# Side-chain replacements in an antibody Fv designed against a Listeria VRR-NUC domain-containing protein

Target sequence: MLEKDIESYLKGKVEKHGGVYLKFTSPGNSGVPDRLVILRRRTIYVELKKPGETLRPKQEYWAKKLRKLGHTVYVIDSKWQVDAFIKNEVLRK

Starting Fv, heavy chain (HC) and light chain (LC) variable domains: VH: QVQLQESGPGLVKPSQTLSLTCSFSGFSIDSIGFGAGWIRQPSGKGLEWLAHIFDTDATLYNPSLKSRLTISKDTSKNQVSLKITSVTAADTAVYFCAHLPIPGPYFAYWGQGTLVTVSS VL: DIQMTQSTSSLSASVGDRVTITCRASQSVDGYLNWYQQKPGKAVKLLIYYASNLQSGVPSRFSGSGSGTDYTLTISSLQQEDFATYFCQQAELVPMTFGQGTKLEIK

Backbone model:
């Protein structure tokens, strides 16, 4: 399964439930999570991975750093992880 | 080397709550992308997925058992736990915990399993 | 729920044989299909993930193939240690489901 198929599934689910799905980049800061999911009063970082790919060291660094600051970071490589994300983050009030 | 070890009560009476614990060694469950799940196998039968928990504390449950299941983790003890309420003889099985590496919806590492018998 | 069917519950073969075990899904699982080996008294072992990727540490005689609803596990030259029960598992949709298993026995 290609990363773009997982992205289409995630984006569709987020938008279906009224969220905003954005690409995220930070020039000069390699490894930041590559997507934002914006919900009512919450912004969630998402790192999309191709099935079977591990986090690069810079991606792990940024995920840990953002979590230490109190932000939610998901790593997603499959439709069932998208379903877990939607159930636990989007469908919660 | 990642190792998982289940711990359970062995024998549980009907209507009671079954509590299981999976201890991890060689891997921190506080790791980014951590995932773990529980699978059971009744004697001479197939495998049934029960529940999964992620590093974000997101959970998934098998819908056929959802109201009876609670999965949790304790990062200070490096343990994942499962509770099954209101057990019956149908819950007699070998219970396995398994680790899902990130990324991937596959069970890369399993414990050896622990037998739980539900009998009056 | 996606039901996984392994049409053969028990298979006899000799050391050196080429063995193929099949798995059919009730609907497309889009390559989210894994294969496991189970031996009595030992931890279940992942062999193949995402239909065709060989797990680290698994001998190259194991391979997986297939797409859509139809998948196969192949052992190119059966060894003594390969006697076990083999399960397929889909991870396309919750609940994740397993085939009933194929027990491979020495002839």
């Amino acid at each position: 399964m290609l990363e773009k198929d997982i992205e289409s599934y995630l984006k569709g689910k987020v938008e279906k439930h009224g969220g905003v799905y954005l690409k995220f980049t930070s020039p000069g800061n390699s490894g930041v999570p590559d997507r934002l999911v914006i919900l009512r009063r919450r912004t969630i970082y998402v790192e999309l991975k191709k099935p079977g790919e591990t986090l690069r060291p810079k991606q792990e660094y940024w995920a840990k750093k953002l979590r230490k600051l109190g932000h939610t970071v998901y790593v997603i490589d499959s439709k069932w992880q998208v379903d877990a994300f939607i159930k636990n983050e989007v469908l919660r009030k | 080397q990642v190792q998982l070890q289940e711990s359970g009560p062995g024998l549980v009476k009907p209507s009671q709550t079954l509590s299981l614990t999976c201890s991890f060694s060689g891997f921190s469950i506080d790791s980014i992308g951590f995932g773990a799940g529980w699978i059971r196998q009744p004697s001479g039968k197939g495998l049934e997925w029960l529940a999964h928990i992620f590093d974000t504390d997101a959970t998934l449950y098998n819908p056929s058992l959802k109201s009876r299941l609670t999965i949790s983790k304790d990062t200070s003890k490096n343990q994942v736990s499962l509770k099954i309420t209101s057990v019956t003889a149908a819950d007699t099985a070998v219970y396995f915990c398994a680790h899902l590496p990130i990324p991937g919806p596959y069970f890369a590492y399993w414990g050896q399993g622990t037998l739980v018998t539900v009998s009056s | 729920d996606i039901q996984m069917t392994q049409s053969t519950s028990s298979l006899s073969a000799s050391v050196g044989d080429r063995v193929t075990i099949t798995c059919r899904a009730s609907q497309s699982v889009d390559g989210y299909l894994n294969w496991y080996q189970q031996k009595p008294g030992k931890a279940v072992k992942l062999l193949i993930y995402y239909a065709s990727n060989l797990q680290s540490g698994v001998p190259s005689r194991f391979s997986g193939s297939g797409s859509g609803t139809d998948y196969t596990l192949t052992i190119s030259s059966l060894q003594q240690e390969d006697f076990a029960t083999y399960f397929c598992q889909q991870a396309e949709l919750v609940p994740m489901t397993f085939g009933q298993g194929t027990k491979l026995e020495i002839k």

The site lay around target Trp80, a helical residue just after the loop bearing Asp77 and Ser78. In the starting design, HC His52, Phe54, Leu60, Leu100 and Pro105 packed against this tryptophan, together with LC Val94 and Met96. CDR-H3 and CDR-L2 reached a second target loop, Pro51 to Leu55, while CDR-L1 met the target's N-terminus. Salt bridges joined HC Asp55 to target Arg67 and LC Glu92 to target Lys79.

Residues are numbered sequentially along each chain, without an antibody numbering scheme. All structures and effects on binding are a prediction model's estimates, presumably reasonable but never measured.

## CDR-L1, CDR-L2 and CDR-H3

The first round introduced LC Tyr32Ile into CDR-L1, and the calculation was indifferent to it. The tyrosine had rested against target Met1 and Ser78, whereas isoleucine reached only Met1. Losing the Ser78 contact carried no evident cost in this background, and the starting design remained the best so far.

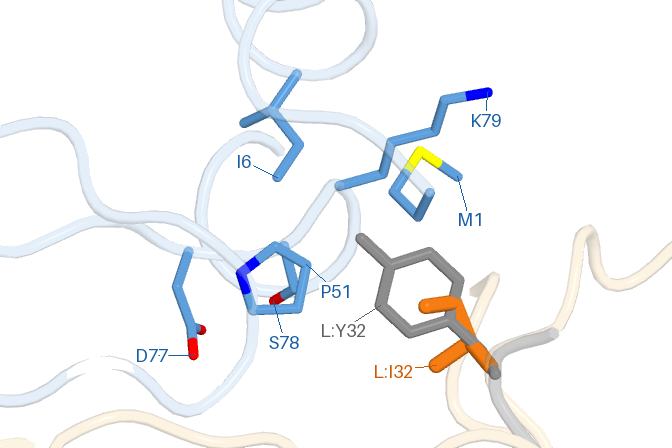
LC Tyr32Ile, with the old side chain in gray, the new one in orange and target residues, including Met1 and Ser78, in blue. In every panel, a dashed line is a polar contact in that particular model; a bond that most other predictions lack is treated as absent in the text.

In the second round, LC Asn53Arg in CDR-L2 was favored by the calculation and was carried forward. Asparagine had made no lasting contact with the target, but arginine formed a hydrogen bond to the backbone of target Pro51. Its greater length presumably brought a donor within reach of a carbonyl oxygen too distant for the shorter amide.

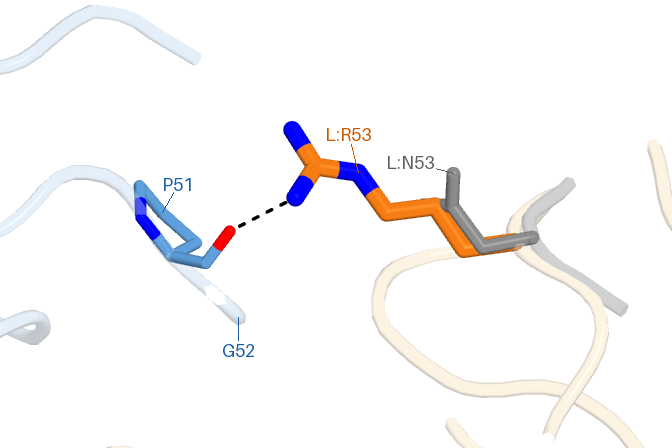
LC Asn53Arg beside target Pro51 and Gly52.

HC Pro105Trp, in CDR-H3, was strongly disfavored in the third round and was discarded. Proline had fitted against target Ser78 and Trp80; with tryptophan, the complex could not be modelled with confidence. There were thus no reliable new contacts to examine, although an indole may simply have been too large for the space.

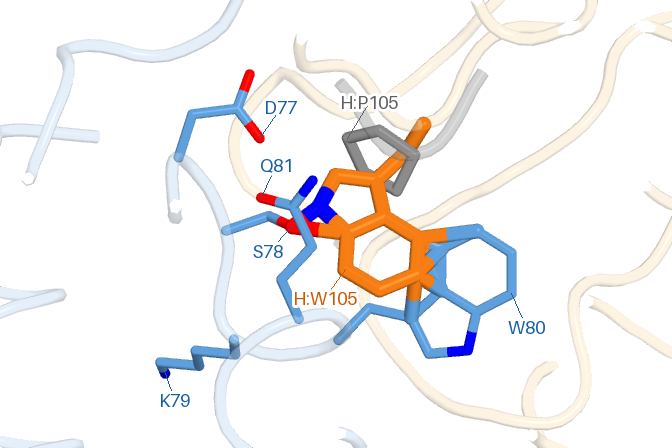
HC Pro105Trp with the target segment from Asp77 to Gln81.

The fourth round, LC Asp30Glu in CDR-L1, made no appreciable difference and was not retained. Aspartate had lain against target Met1, while the longer glutamate instead placed its carboxylate near target Asp5. Neighboring negative charges would ordinarily repel, so the contacts alone did not explain this tolerance.

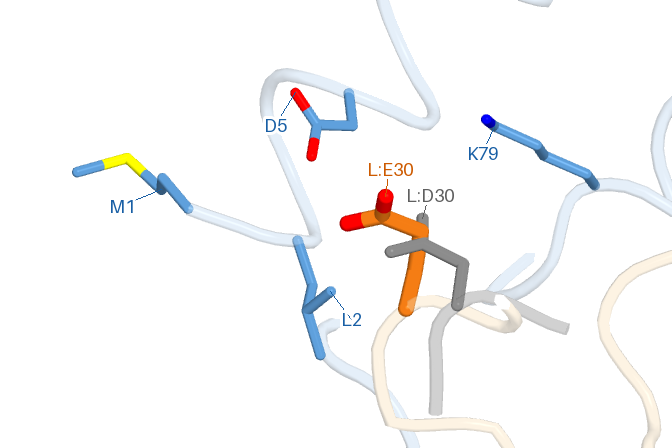
LC Asp30Glu near target Met1, Leu2, Asp5 and Lys79.

The fifth round introduced HC Pro105Ser, which the calculation strongly favored; it joined LC Arg53 in the best design so far. Where proline had only packed against target Ser78 and Trp80, serine kept the Trp80 packing and hydrogen-bonded to Asp77, Ser78 and Trp80. Nearby, HC Pro103 gained contact with target Val75, and the backbone of HC Gly104 bonded to target Gln81. A small polar residue appeared to suit this cluster of donors and acceptors, and removing the proline ring may also have let the loop settle more closely.

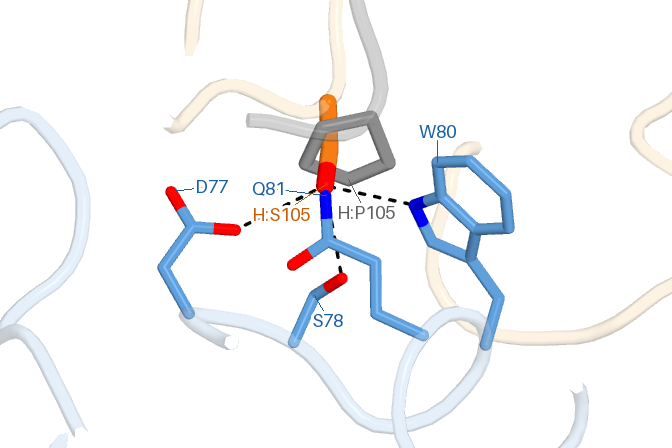
HC Pro105Ser among target Asp77, Ser78, Trp80 and Gln81.

## The tip of CDR-H3

In the sixth round, HC Ile102Glu was heavily disfavored, so isoleucine stayed. By this stage the isoleucine only grazed target Thr54 and Leu55, and glutamate packed against Leu55. Closer contact was therefore no benefit in itself. A likely cost was the partial removal of water from a carboxylate set against a hydrophobic side chain, with no salt bridge in return.

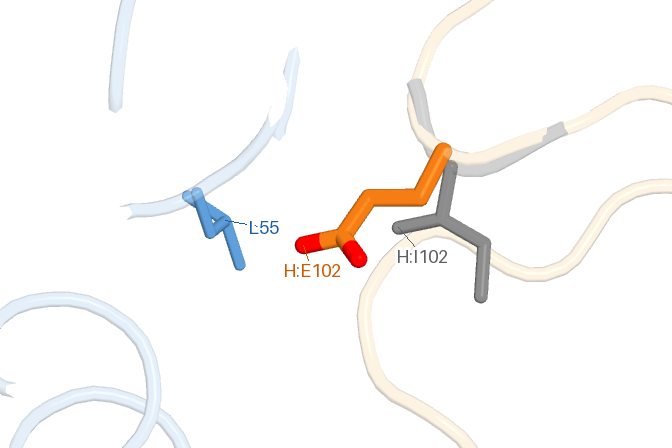
HC Ile102Glu next to target Leu55.

HC Pro103Gly was neither favored nor disfavored in the seventh round, and proline was kept. Its ring had contacted target Lys49, Glu53, Thr54, Val75 and Asp77, whereas glycine made a backbone hydrogen bond to target Gln81. Elsewhere, HC Asp30 gained a salt bridge to target Arg67 and HC Ile102 settled against target Leu55, while HC Thr59 lost its backbone bond to target Lys87. These gains and losses may have roughly cancelled.

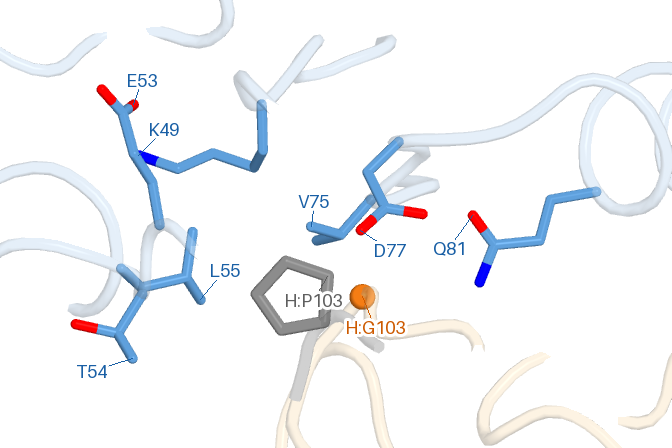
HC Pro103Gly with target residues including Lys49, Thr54, Val75, Asp77 and Gln81.

## The light-chain side of the interface

The eighth round placed LC Leu93Trp in CDR-L3, with a neutral result that left the best design so far unchanged. Leucine had been in marginal contact with target Tyr9, Lys79, Trp80 and Asp83, and tryptophan merely brushed Lys79. Neither residue engaged the target firmly, which probably explained why the added bulk mattered little.

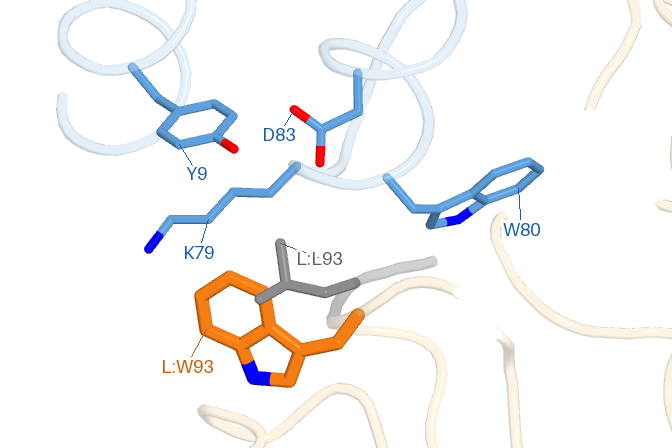
LC Leu93Trp near target Tyr9, Lys79, Trp80 and Asp83.

LC Tyr32Gln, in the ninth round, was disfavored by the calculation and set aside. The tyrosine now lay against target Met1, Pro51 and Ser78 and hydrogen-bonded to the backbone of Asp77; glutamine preserved only the Met1 contact. Isoleucine had been tolerated with that same lone contact, but in a background where tyrosine did less. The different outcomes could reflect this larger role, or a poorer match between a polar amide and methionine.

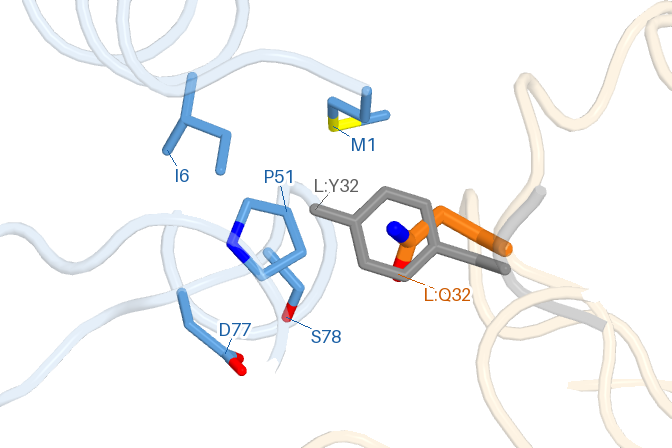
LC Tyr32Gln with target Met1, Ile6, Pro51, Asp77 and Ser78.

The tenth round tested LC Tyr50Lys in CDR-L2, and the calculation strongly disfavored it. Tyrosine, which was retained, had covered target Pro51 and Gly52 and formed a hydrogen bond to Asp77. Lysine kept only the Pro51 contact and, despite its charge, made no salt bridge with the aspartate. A flexible chain apparently could not replace a ring that supplied both a flat packing surface and a well-placed hydroxyl.

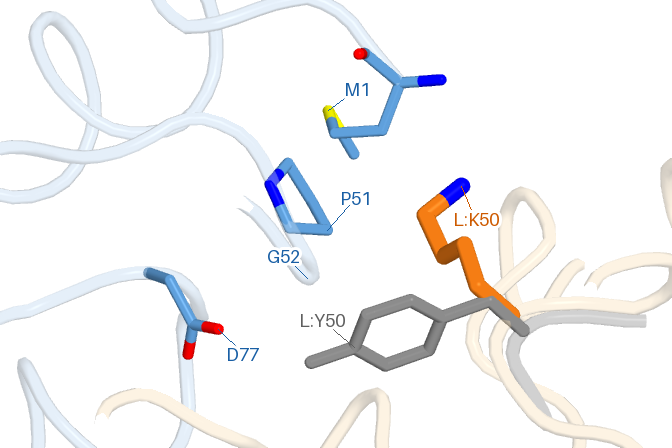
LC Tyr50Lys beside target Met1, Pro51, Gly52 and Asp77.

## Around target Trp80 and Pro51

In the eleventh round, HC Ser105Asn was disfavored, leaving serine in place. Asparagine still packed against target Trp80 and bonded to Ser78 and Trp80, but lacked serine's hydrogen bond to Asp77. New packing of HC Ile102 against target Gln81 and a backbone bond from LC Ala91 to target Trp80 did not compensate. Taken with proline and tryptophan, this suggested that the position called for both polarity and small size.

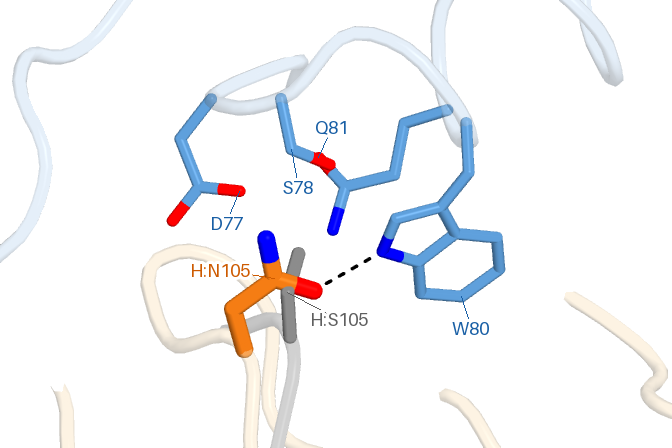
HC Ser105Asn among target Asp77, Ser78, Trp80 and Gln81.

HC Leu100Ala, the CDR-H3 replacement of the twelfth round, was disfavored by the calculation and dropped. Leucine had pressed against target Trp80, while alanine made no persistent contact with the target. Trimming the side chain to a methyl group presumably removed part of the hydrophobic enclosure around the indole.

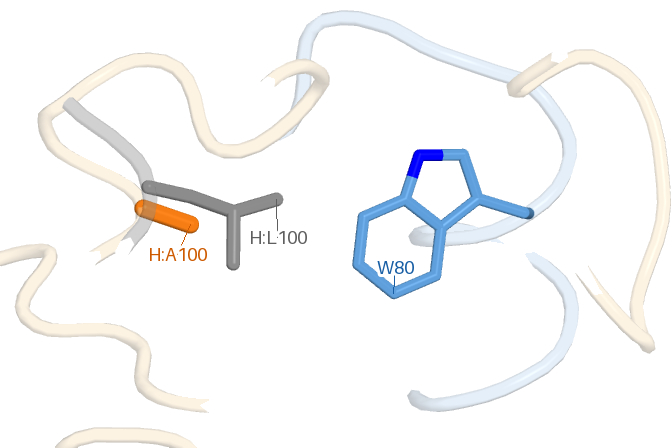
HC Leu100Ala next to target Trp80.

The thirteenth round brought LC Arg53Ser, which was disfavored, and arginine remained. The hydrogen bond to the backbone of target Pro51 disappeared, and serine found no stable contact in its place. Like the original asparagine, it was polar but short, supporting the inference that reach mattered at this position.

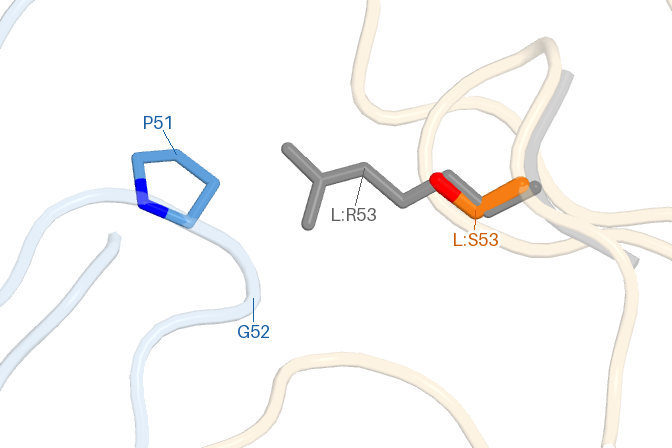
LC Arg53Ser beside target Pro51 and Gly52.

The calculation strongly disfavored HC Leu60Trp, made in CDR-H2 in the fourteenth round, and it was not adopted. Leucine had sat against target Trp80 and Ala84, one helical turn apart. The tryptophan variant yielded no trustworthy arrangement of the complex, so crowding against this helix was a plausible explanation only.

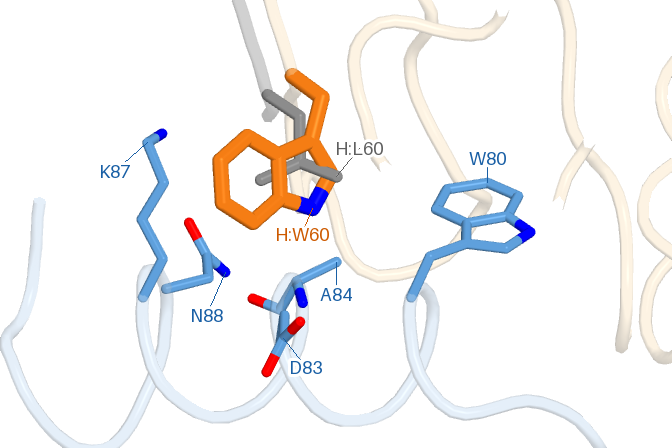
HC Leu60Trp with target Trp80, Asp83, Ala84, Lys87 and Asn88.

In the fifteenth round, HC Gly104Arg in CDR-H3 was disfavored, and glycine was kept. Arginine preserved the backbone hydrogen bond to target Gln81 and added bonds to Gln81, Asp77 and the backbone of Val75. However, HC Phe54 lost its packing against target Gln81, as did HC Pro103 against target Thr54. Accommodating a large charged residue may have disturbed its neighbors more than the added hydrogen bonds could repay.

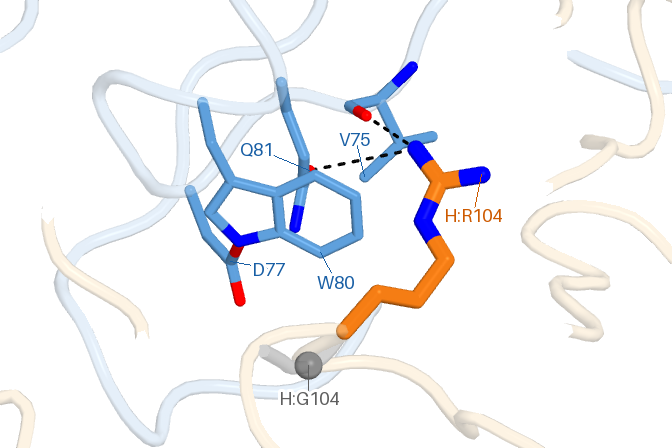
HC Gly104Arg among target Val75, Asp77, Trp80 and Gln81.

LC Val94Ser, in CDR-L3, was favored by the calculation in the sixteenth round and was incorporated. Valine had packed against target Trp80, which serine only skimmed, while the adjacent LC Leu93 now rested against target Lys79. The smaller, polar residue may have allowed a better seating of the loop, although this exchange of contacts did not fully explain the gain.

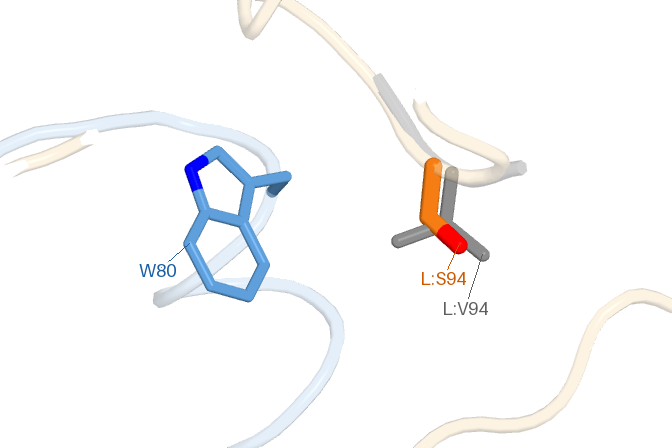
LC Val94Ser next to target Trp80.

## The interface as a whole

The best design overall combined HC Pro105Ser with LC Asn53Arg and LC Val94Ser. It was strongly favored over the starting design, and its interface was predicted with confidence.

Its sequence was: VH: QVQLQESGPGLVKPSQTLSLTCSFSGFSIDSIGFGAGWIRQPSGKGLEWLAHIFDTDATLYNPSLKSRLTISKDTSKNQVSLKITSVTAADTAVYFCAHLPIPGSYFAYWGQGTLVTVSS VL: DIQMTQSTSSLSASVGDRVTITCRASQSVDGYLNWYQQKPGKAVKLLIYYASRLQSGVPSRFSGSGSGTDYTLTISSLQQEDFATYFCQQAELSPMTFGQGTKLEIK

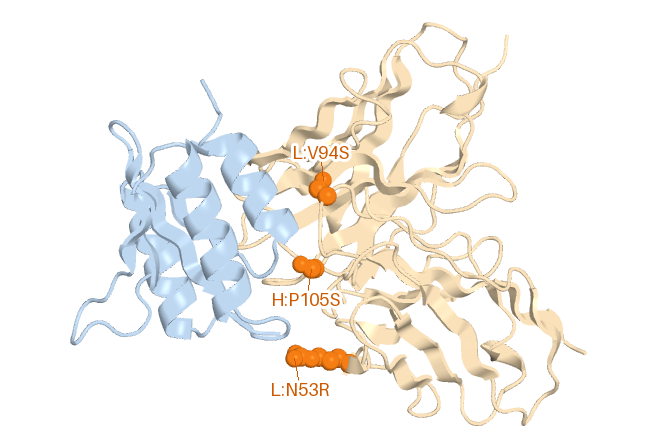
The whole final complex, with the target in pale blue, the binder in pale orange and the side chains that differ from the start as orange spheres.

The predictions favored a binder that enclosed target Trp80 while meeting the polar groups of the preceding loop. Leucine suited both HC 60 and HC 100, against the tryptophan. At HC 105, a small hydroxyl-bearing residue able to bond to target Asp77, Ser78 and Trp80 was preferred, with glycine beside it at HC 104. The packing of HC His52, HC Phe54 and LC Met96 against target Trp80 persisted, as did the salt bridges of HC Asp55 and LC Glu92, but these positions were never varied.

On the light chain, the predictions favored tyrosines at LC 32 and LC 50, each spanning target Pro51 and Asp77. They also favored a long hydrogen-bond donor at LC 53 and serine over valine at LC 94. LC 30, LC 93 and HC 103 each tolerated the one alternative tried.

The changes to avoid, by the same predictions, were added bulk at HC 60, 104 and 105, a negative charge at HC 102 beside target Leu55, shortening at HC 100 or LC 53, and flexible polar residues in place of the two LC tyrosines.